# Side-chain substitutions in a minibinder against a Lachnospiraceae redoxin

The starting design is an 83-residue, largely helical minibinder directed at a redoxin from Lachnospiraceae. Every structure and every effect on binding described here is computed, not measured.

Target sequence: MKKLFVFSMAVMMAGAISACNAGGKAATDASTSTESQADSKQAAAGKSEESKKEDVKFPEFNAKTVEGDEIGSDVFKDSKLTVVNVWGSWCGPCVQEIPELQKLSENMKDKNVKVIGMAQDAGSDFQAVKEILDKNKVTYQNIIPSGTTEEFVMSLQAFPTTFFVDSEGKILYAIQGSKNLEGFTQIIEDLLAKM

Starting binder sequence: QYLLPDLSREDVIARLEEIFRAFPDPEVEALIRRLLRDPEKAEAMRRYVRVYFFEFEHKYRNGNGPAAERLFRRLAEKAAALQ

Backbone model:
Amino acid sequence: MKKLFVFSMAVMMAGAISACNAGGKAATDASTSTESQADSKQAAAGKSEESKKEDVKFPEFNAKTVEGDEIGSDVFKDSKLTVVNVWGSWCGPCVQEIPELQKLSENMKDKNVKVIGMAQDAGSDFQAVKEILDKNKVTYQNIIPSGTTEEFVMSLQAFPTTFFVDSEGKILYAIQGSKNLEGFTQIIEDLLAKM
Amino acid sequence: QYLLPDLSREDVIARLEEIFRAFPDPEVEALIRRLLRDPEKAEAMRRYVRVYFFEFEHKYRNGNGPAAERLFRRLAEKAAALQ
Repeated sequence: MKKLFVFSMAVMMAGAISACNAGGKAATDASTSTESQADSKQAAAGKSEESKKEDVKFPEFNAKTVEGDEIGSDVFKDSKLTVVNVWGSWCGPCVQEIPELQKLSENMKDKNVKVIGMAQDAGSDFQAVKEILDKNKVTYQNIIPSGTTEEFVMSLQAFPTTFFVDSEGKILYAIQGSKNLEGFTQIIEDLLAKM
Repeated sequence: QYLLPDLSREDVIARLEEIFRAFPDPEVEALIRRLLRDPEKAEAMRRYVRVYFFEFEHKYRNGNGPAAERLFRRLAEKAAALQ
């Protein structure tokens, strides 16, 4: 059972915000479908208060791919939405979701949505990364983190982490932990409906 | 999923000691300890230790010594670049 933390912000209507902490230690996680937000939940439907926040951009970068190509942050302009999956060969849940991401990539070809990976350990264990990608017949690009992308990956609090990025490089949504094809598809459809 | 919580100073030190027991290097150890005391560089150094320790533990404990040594060398290179 896995816990997923999804940060979401809603622009306020009038209303009071009551934070509910899942404080205290618990044993291991018991559910994979738990959503929690630090001190920002409990609002009933129709009530929320949010502070103003600036847009969060995916870092500017120029990097190489596992496939041997060059790739930069201008890749985001190629699609309405880009799904960036951050993973590592040492991460069992990451590897287990790769077949679902490959199917997602195939399903999204005609929907103006691109899937790219970012393999955290491609610089230290390229062979392990390459073998996993080959075994799963992955066809989408995988970034080798360097410079700004390496710093970004090192700041993450969970693996896998998947970002949903618009054509201007704005991070619209992020999820921690693995998802299946249906889960990724639903998030993408919800985001596209708002764009 | 692997959760990677923010580490206390004590947790960072403990993780470094495990890495240096596997790959002793007094000069690299001294450099990293100095960087962790530097207000401008400590956060970057802590981030490297946090992520690299999970990757290191996985590879070292599963018998992949060559991959674990490459990780140690990357950690040393990052420390040198922050210097």

The binder meets the target with its N-terminal loop and helices 3 and 4. In the loop, Y2 and L4 form main-chain hydrogen bonds with target F159 and Q157, respectively. On helix 3, R47, Y48, V51 and Y52 gather around target M154, while E55 and H58 lie against target W90. Binder K59 and the helix 4 residues R70, R74 and K78 form salt bridges along an acidic surface made up of target D121, D125 and E150.

Each variant is made from, and compared with, the best design so far, called the reference.

## 1. R74F

R74F improves predicted binding. In helix 4, the arginine rests on target G123 and S124 and forms a salt bridge with target E150. Phenylalanine keeps the packing but gives up the bridge, and binder R70 loses its hydrogen bond to the target S124 backbone. A flat ring may suit this patch of small residues better than a flexible, charged chain, although the contacts show no clear gain. This variant becomes the reference.

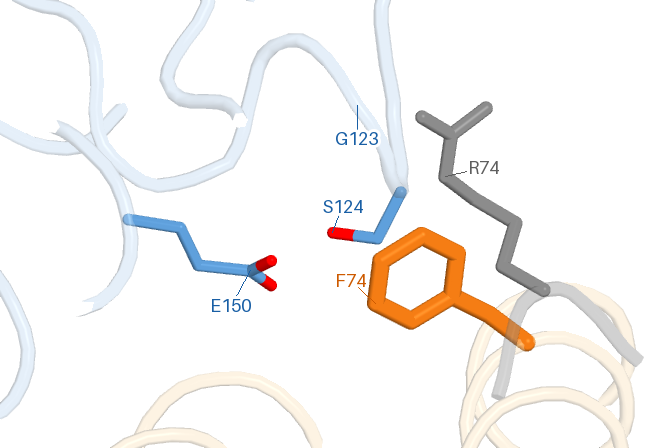
R74F beside target G123, S124 and E150, with the old side chain in gray, the new one in orange and target residues in blue. The close-ups each come from a single predicted structure, whose polar contacts are dashed; some don't hold up in repeat predictions, and the text doesn't count them.

## 2. L4H

With L4H, predicted affinity decreases sharply. Histidine preserves this loop position's main-chain hydrogen bond to target Q157 and its packing against target Q157 and F159, but binder Q1 loses its hydrogen bond to the target G177 backbone. The polar imidazole is probably a poorer partner than leucine for the nonpolar phenylalanine ring. L4 is retained.

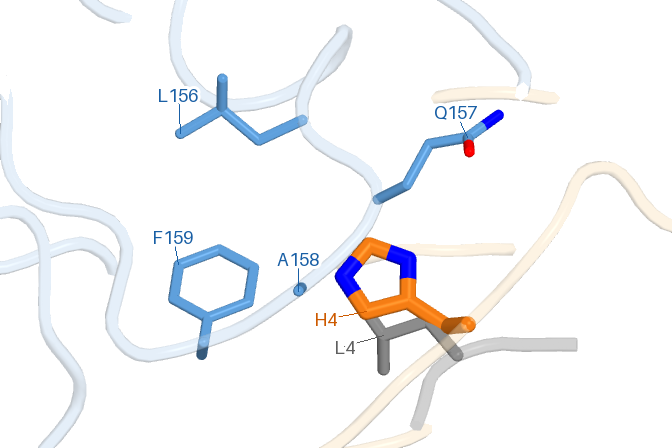
L4H with target L156, Q157, A158 and F159.

## 3. E55D

The E55D variant is a far poorer predicted binder. From helix 3, glutamate lies against target W90 and D121 and hydrogen-bonds to target Q120 and S124, despite the nearby negative charges of target D121 and D125. The variant cannot be placed reliably on the target, so its contacts are unknown. Aspartate, one methylene shorter, may bear the repulsion without reaching the hydrogen-bond partners. The reference stands.

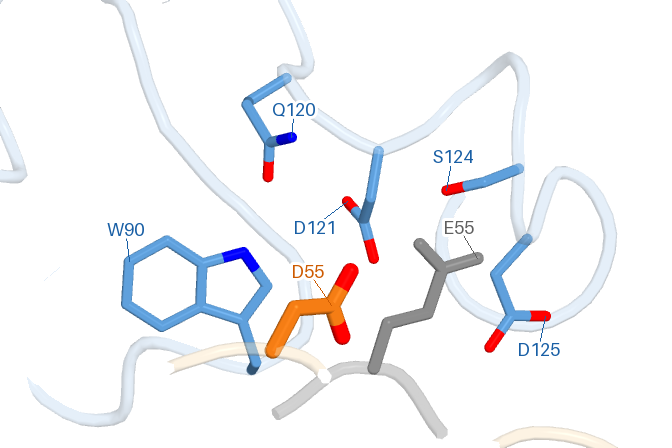
E55D with target W90, Q120, D121, S124 and D125.

## 4. Y2W

Predicted binding is reduced by Y2W. Both rings contact target W90, C91 and P93 from the N-terminal loop, and the main-chain hydrogen bond to target F159 persists. Elsewhere, binder Y52 gains contact with target M154, while binder R47 loses a salt bridge to target E151. The larger indole may shift how the binder sits, though the local contacts do not settle the cause. Tyrosine stays.

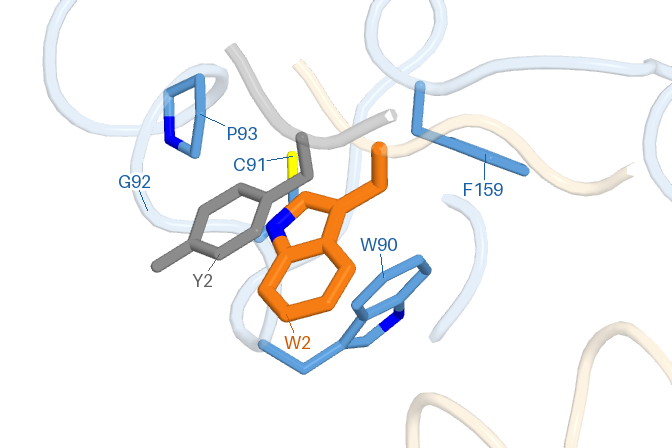
Y2W beside target W90, C91, G92, P93 and F159.

## 5. D6V

D6V lowers predicted affinity. Neither aspartate nor valine makes a lasting contact with the target from this loop position, but the salt bridge between binder R47 and target E151 disappears. The effect is presumably indirect, perhaps through the shape of the loop that carries binder Y2 and L4. The substitution is not kept.

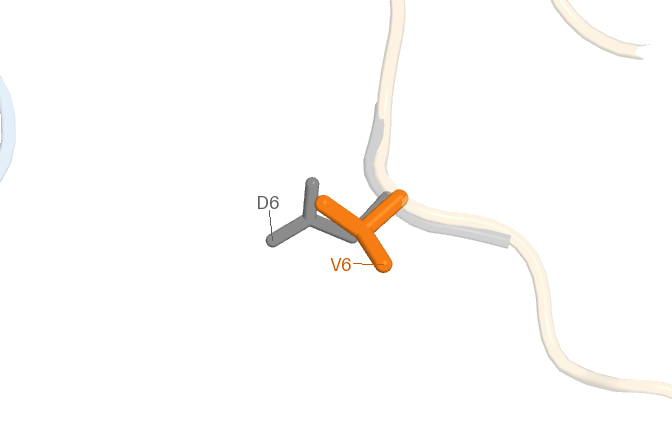
D6V, with the old binder laid onto the new pose and no target residue near enough to draw.

## 6. F54P

F54P gives a better predicted binder. Phenylalanine at this helix 3 position leans on target W90, and proline does the same, while binder R47 gains contact with target M154. Proline usually disturbs a helix because it lacks a backbone amide hydrogen. Here its compact ring may fit well against the tryptophan, or a small change in the helix may seat its neighbors better. F54P joins R74F in the reference.

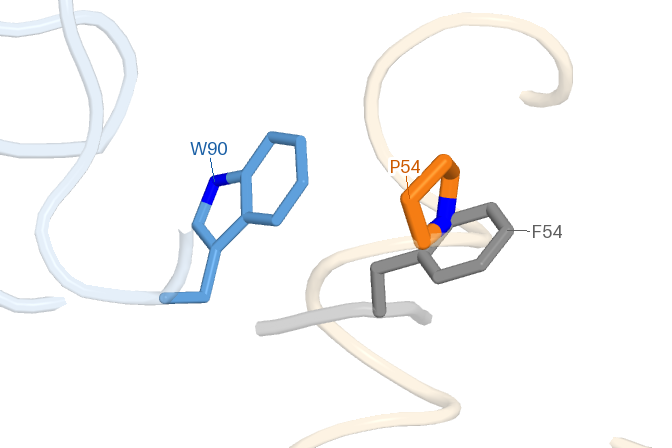
F54P next to target W90.

## 7. R37K

Predicted binding is essentially unchanged by R37K. This helix 2 position has no persistent contact with the target in either form, and the substitution conserves the positive charge. Binder Y2 loses its contact with target C91 at no evident cost. The reference keeps arginine.

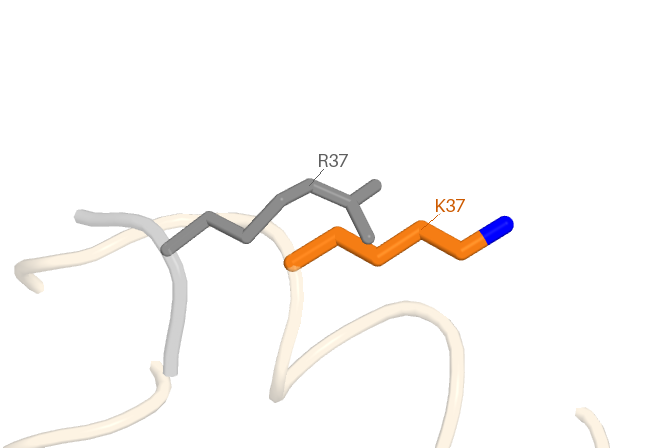
R37K, with no target residue close enough to be shown.

## 8. L71V

Predicted affinity increases greatly with L71V. The helix 4 leucine only grazes target S124, and valine has no regular target contact at all. The changes appear on helix 3, where binder Y52 comes to rest against target S124 and binder Y48 replaces it as a hydrogen-bond partner of target E150. The smaller side chain plausibly leaves room for these tyrosines to rearrange. The reference now carries F54P/L71V/R74F.

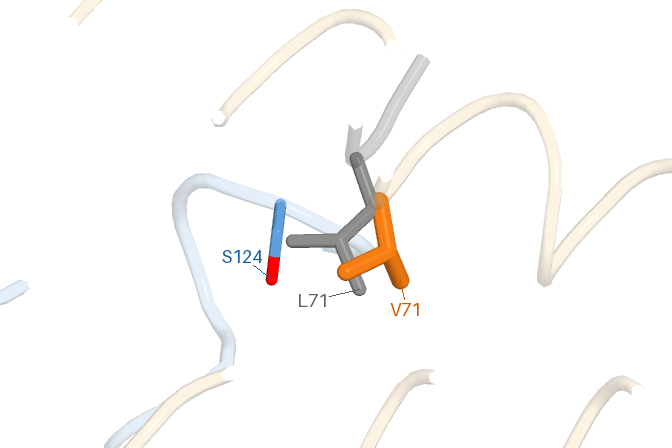
L71V near target S124.

## 9. Y48R

Y48R strongly reduces predicted binding. In the reference, this helix 3 tyrosine lies against target M154 and hydrogen-bonds to target E150. Arginine could in principle pair with that glutamate, but the variant yields no trustworthy model of the complex. The result suggests that a complementary charge cannot replace an aromatic ring bearing a well-placed hydroxyl. Y48 remains.

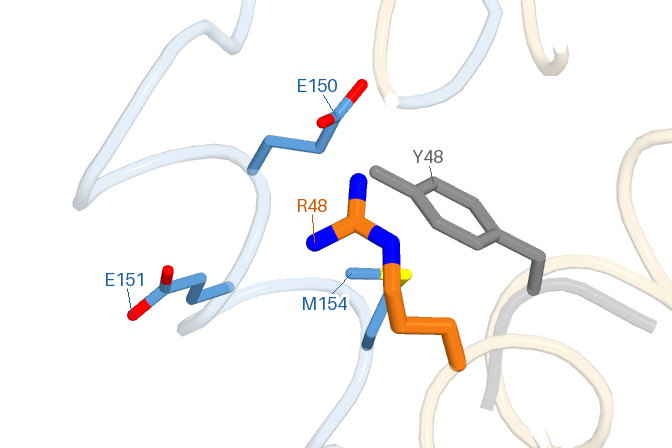
Y48R laid onto the earlier design's pose, with target E150, E151 and M154.

## 10. E55L

E55L makes a much poorer predicted binder. Leucine still touches target W90 and D121 and removes the charge repulsion, but it cannot hydrogen-bond to target Q120 or S124. Other polar links also go: binder Y48 to target E150, binder R50 to target Q157, and binder K59 to target D121. The glutamate's hydrogen bonds appear to be worth more than its charge costs, and the reference is kept.

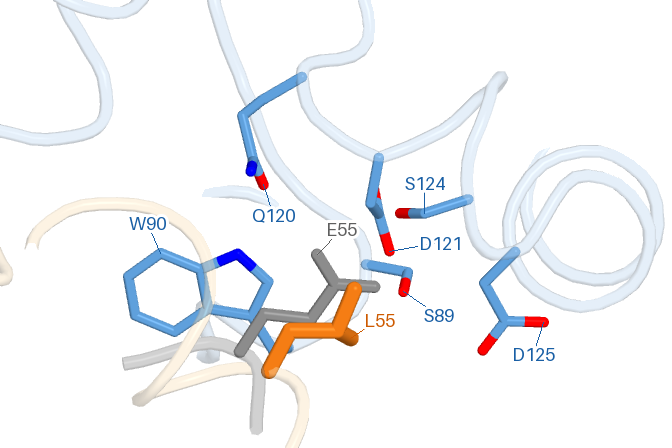
E55L among target S89, W90, Q120, D121, S124 and D125.

## 11. F74Y

F74Y leaves predicted affinity about the same. Tyrosine covers target G123 and S124 as phenylalanine does and adds a hydrogen bond to target E150. That glutamate also gains binder Y52 as a partner but loses binder Y48, so the exchanges may cancel. The shared ring seems to matter more than a polar link from this position. Phenylalanine is carried forward.

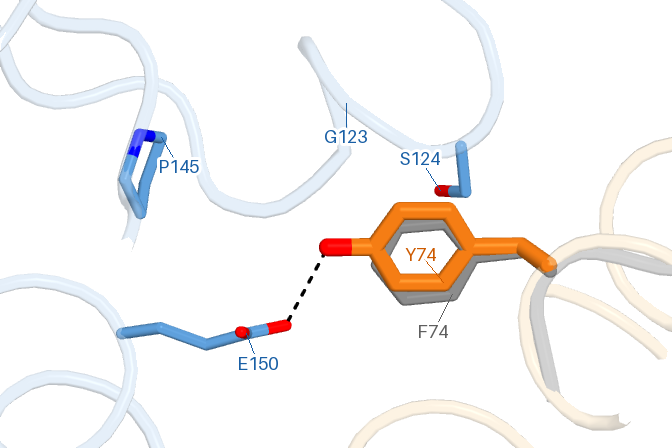
F74Y with target G123, S124, P145 and E150.

## 12. A67L

Predicted binding falls steeply with A67L. Both residues make only glancing contact with target D125 from helix 4. However, binder Y52 leaves target S124 and takes the hydrogen bond to target E150 back from binder Y48, reversing the rearrangement seen with L71V. A regained hydrogen bond from binder Q1 to the target G177 backbone does not compensate. Added bulk on helix 4 probably crowds the tyrosine arrangement. Alanine is retained.

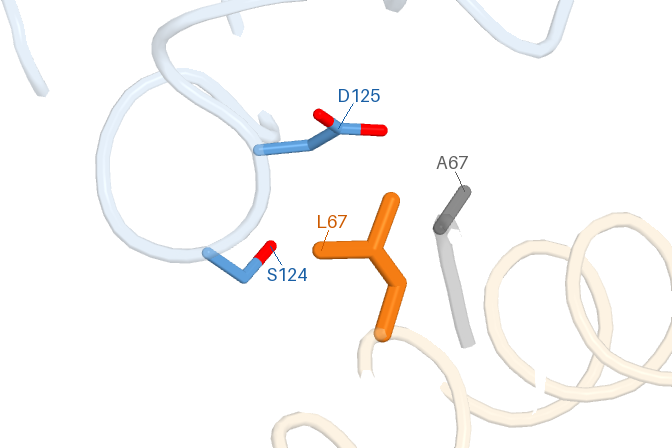
A67L near target S124 and D125.

## 13. V51D

V51D causes a large decrease in predicted affinity. On helix 3, valine nestles against target Q120 and M154. Aspartate still touches the methionine but trades packing on the glutamine for a backbone hydrogen bond. Binder R47, Y48 and R50 lose hydrogen bonds to target E151, E150 and M154, respectively. A carboxylate is probably costly to bury beside methionine and may unsettle this stretch of helix. The reference keeps valine.

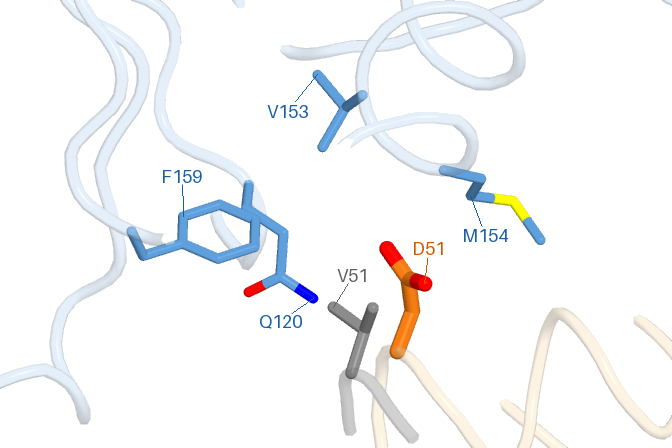
V51D with target Q120, V153, M154 and F159.

## 14. Y48K

With Y48K, predicted binding is greatly reduced. The tyrosine's hydrogen bond to target E150 and contact with target M154 have no counterparts to inspect, because the variant's placement is too uncertain. As with arginine, a flexible cation seems unable to do the work of the ring. The substitution is dropped.

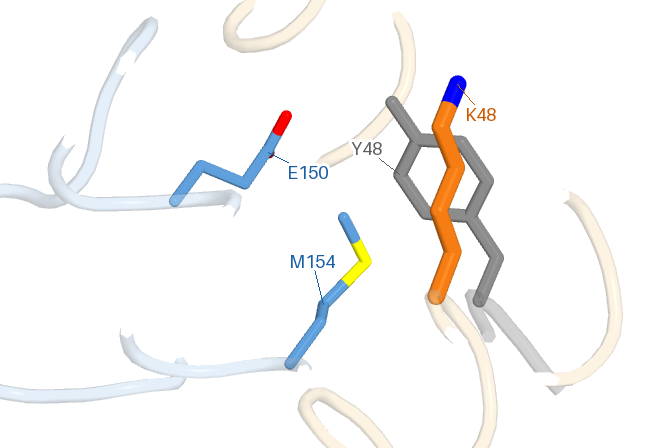
Y48K laid onto the earlier design's pose, with target E150 and M154.

## 15. E55A

E55A is a far poorer predicted binder than the reference. Alanine retains contact with target W90 but neither reaches target D121 nor hydrogen-bonds to target Q120 and S124. Binder K59 gains a hydrogen bond to target S89, while binder Y48 loses its bond to target E150. Together with E55D and E55L, this suggests that the position needs both the length and the polar tip of glutamate, which stays.

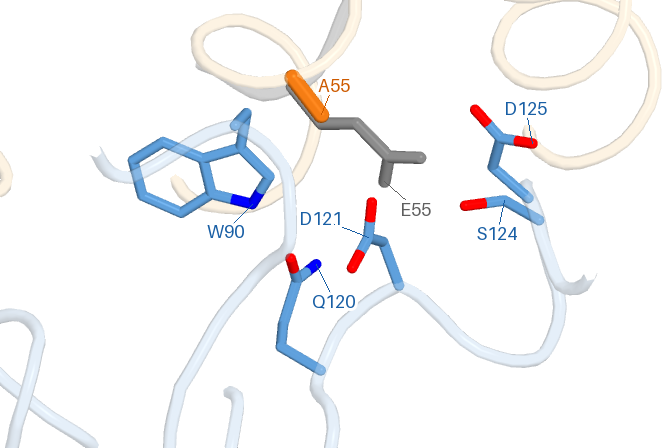
E55A with target W90, Q120, D121, S124 and D125.

## The final design and what the target favors

The best design in the series is F54P/L71V/R74F, from variant 8. It is a far better predicted binder than the starting design, and its interface is modelled with confidence.

Final binder sequence: QYLLPDLSREDVIARLEEIFRAFPDPEVEALIRRLLRDPEKAEAMRRYVRVYFPEFEHKYRNGNGPAAERVFRFLAEKAAALQ

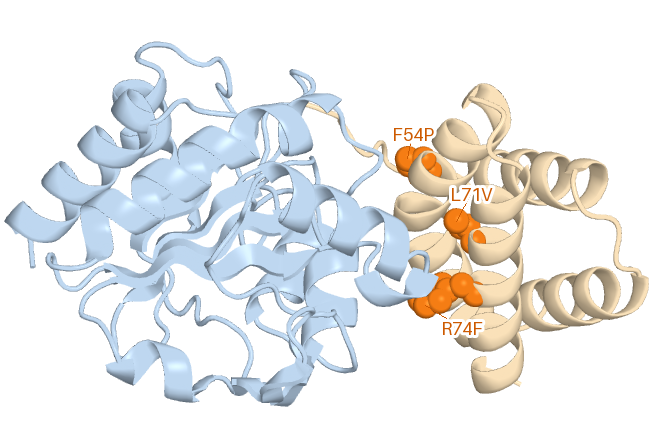
The final complex, with the target in pale blue, the binder in pale orange and the side chains changed by F54P/L71V/R74F as orange spheres.

The predictions favor an interface centered on binder helix 3. Around target M154, they prefer a small nonpolar valine at binder position 51 and a tyrosine at 48 that also reaches target E150. Beside target W90, they prefer proline to phenylalanine at binder position 54, with a glutamate at 55 to hydrogen-bond to target Q120 and S124. The binder's N-terminal loop pairs with the target backbone and fares best with Y2, L4 and, although it makes no lasting contact, D6.

On binder helix 4, the predictions favor an aromatic ring at 74 over target G123 and S124, and small side chains at 67 and 71, which appear to let binder Y52 settle against target S124. Binder K59, R70 and K78 keep their salt bridges to the target's acidic surface, though no variant tests them directly.

The changes to avoid, as far as predicted binding goes, are a charge at binder position 48 or 51, a polar ring at 4, extra bulk at 2 or 67, and a shorter or nonpolar replacement for E55, however unfavorable its acidic surroundings may look.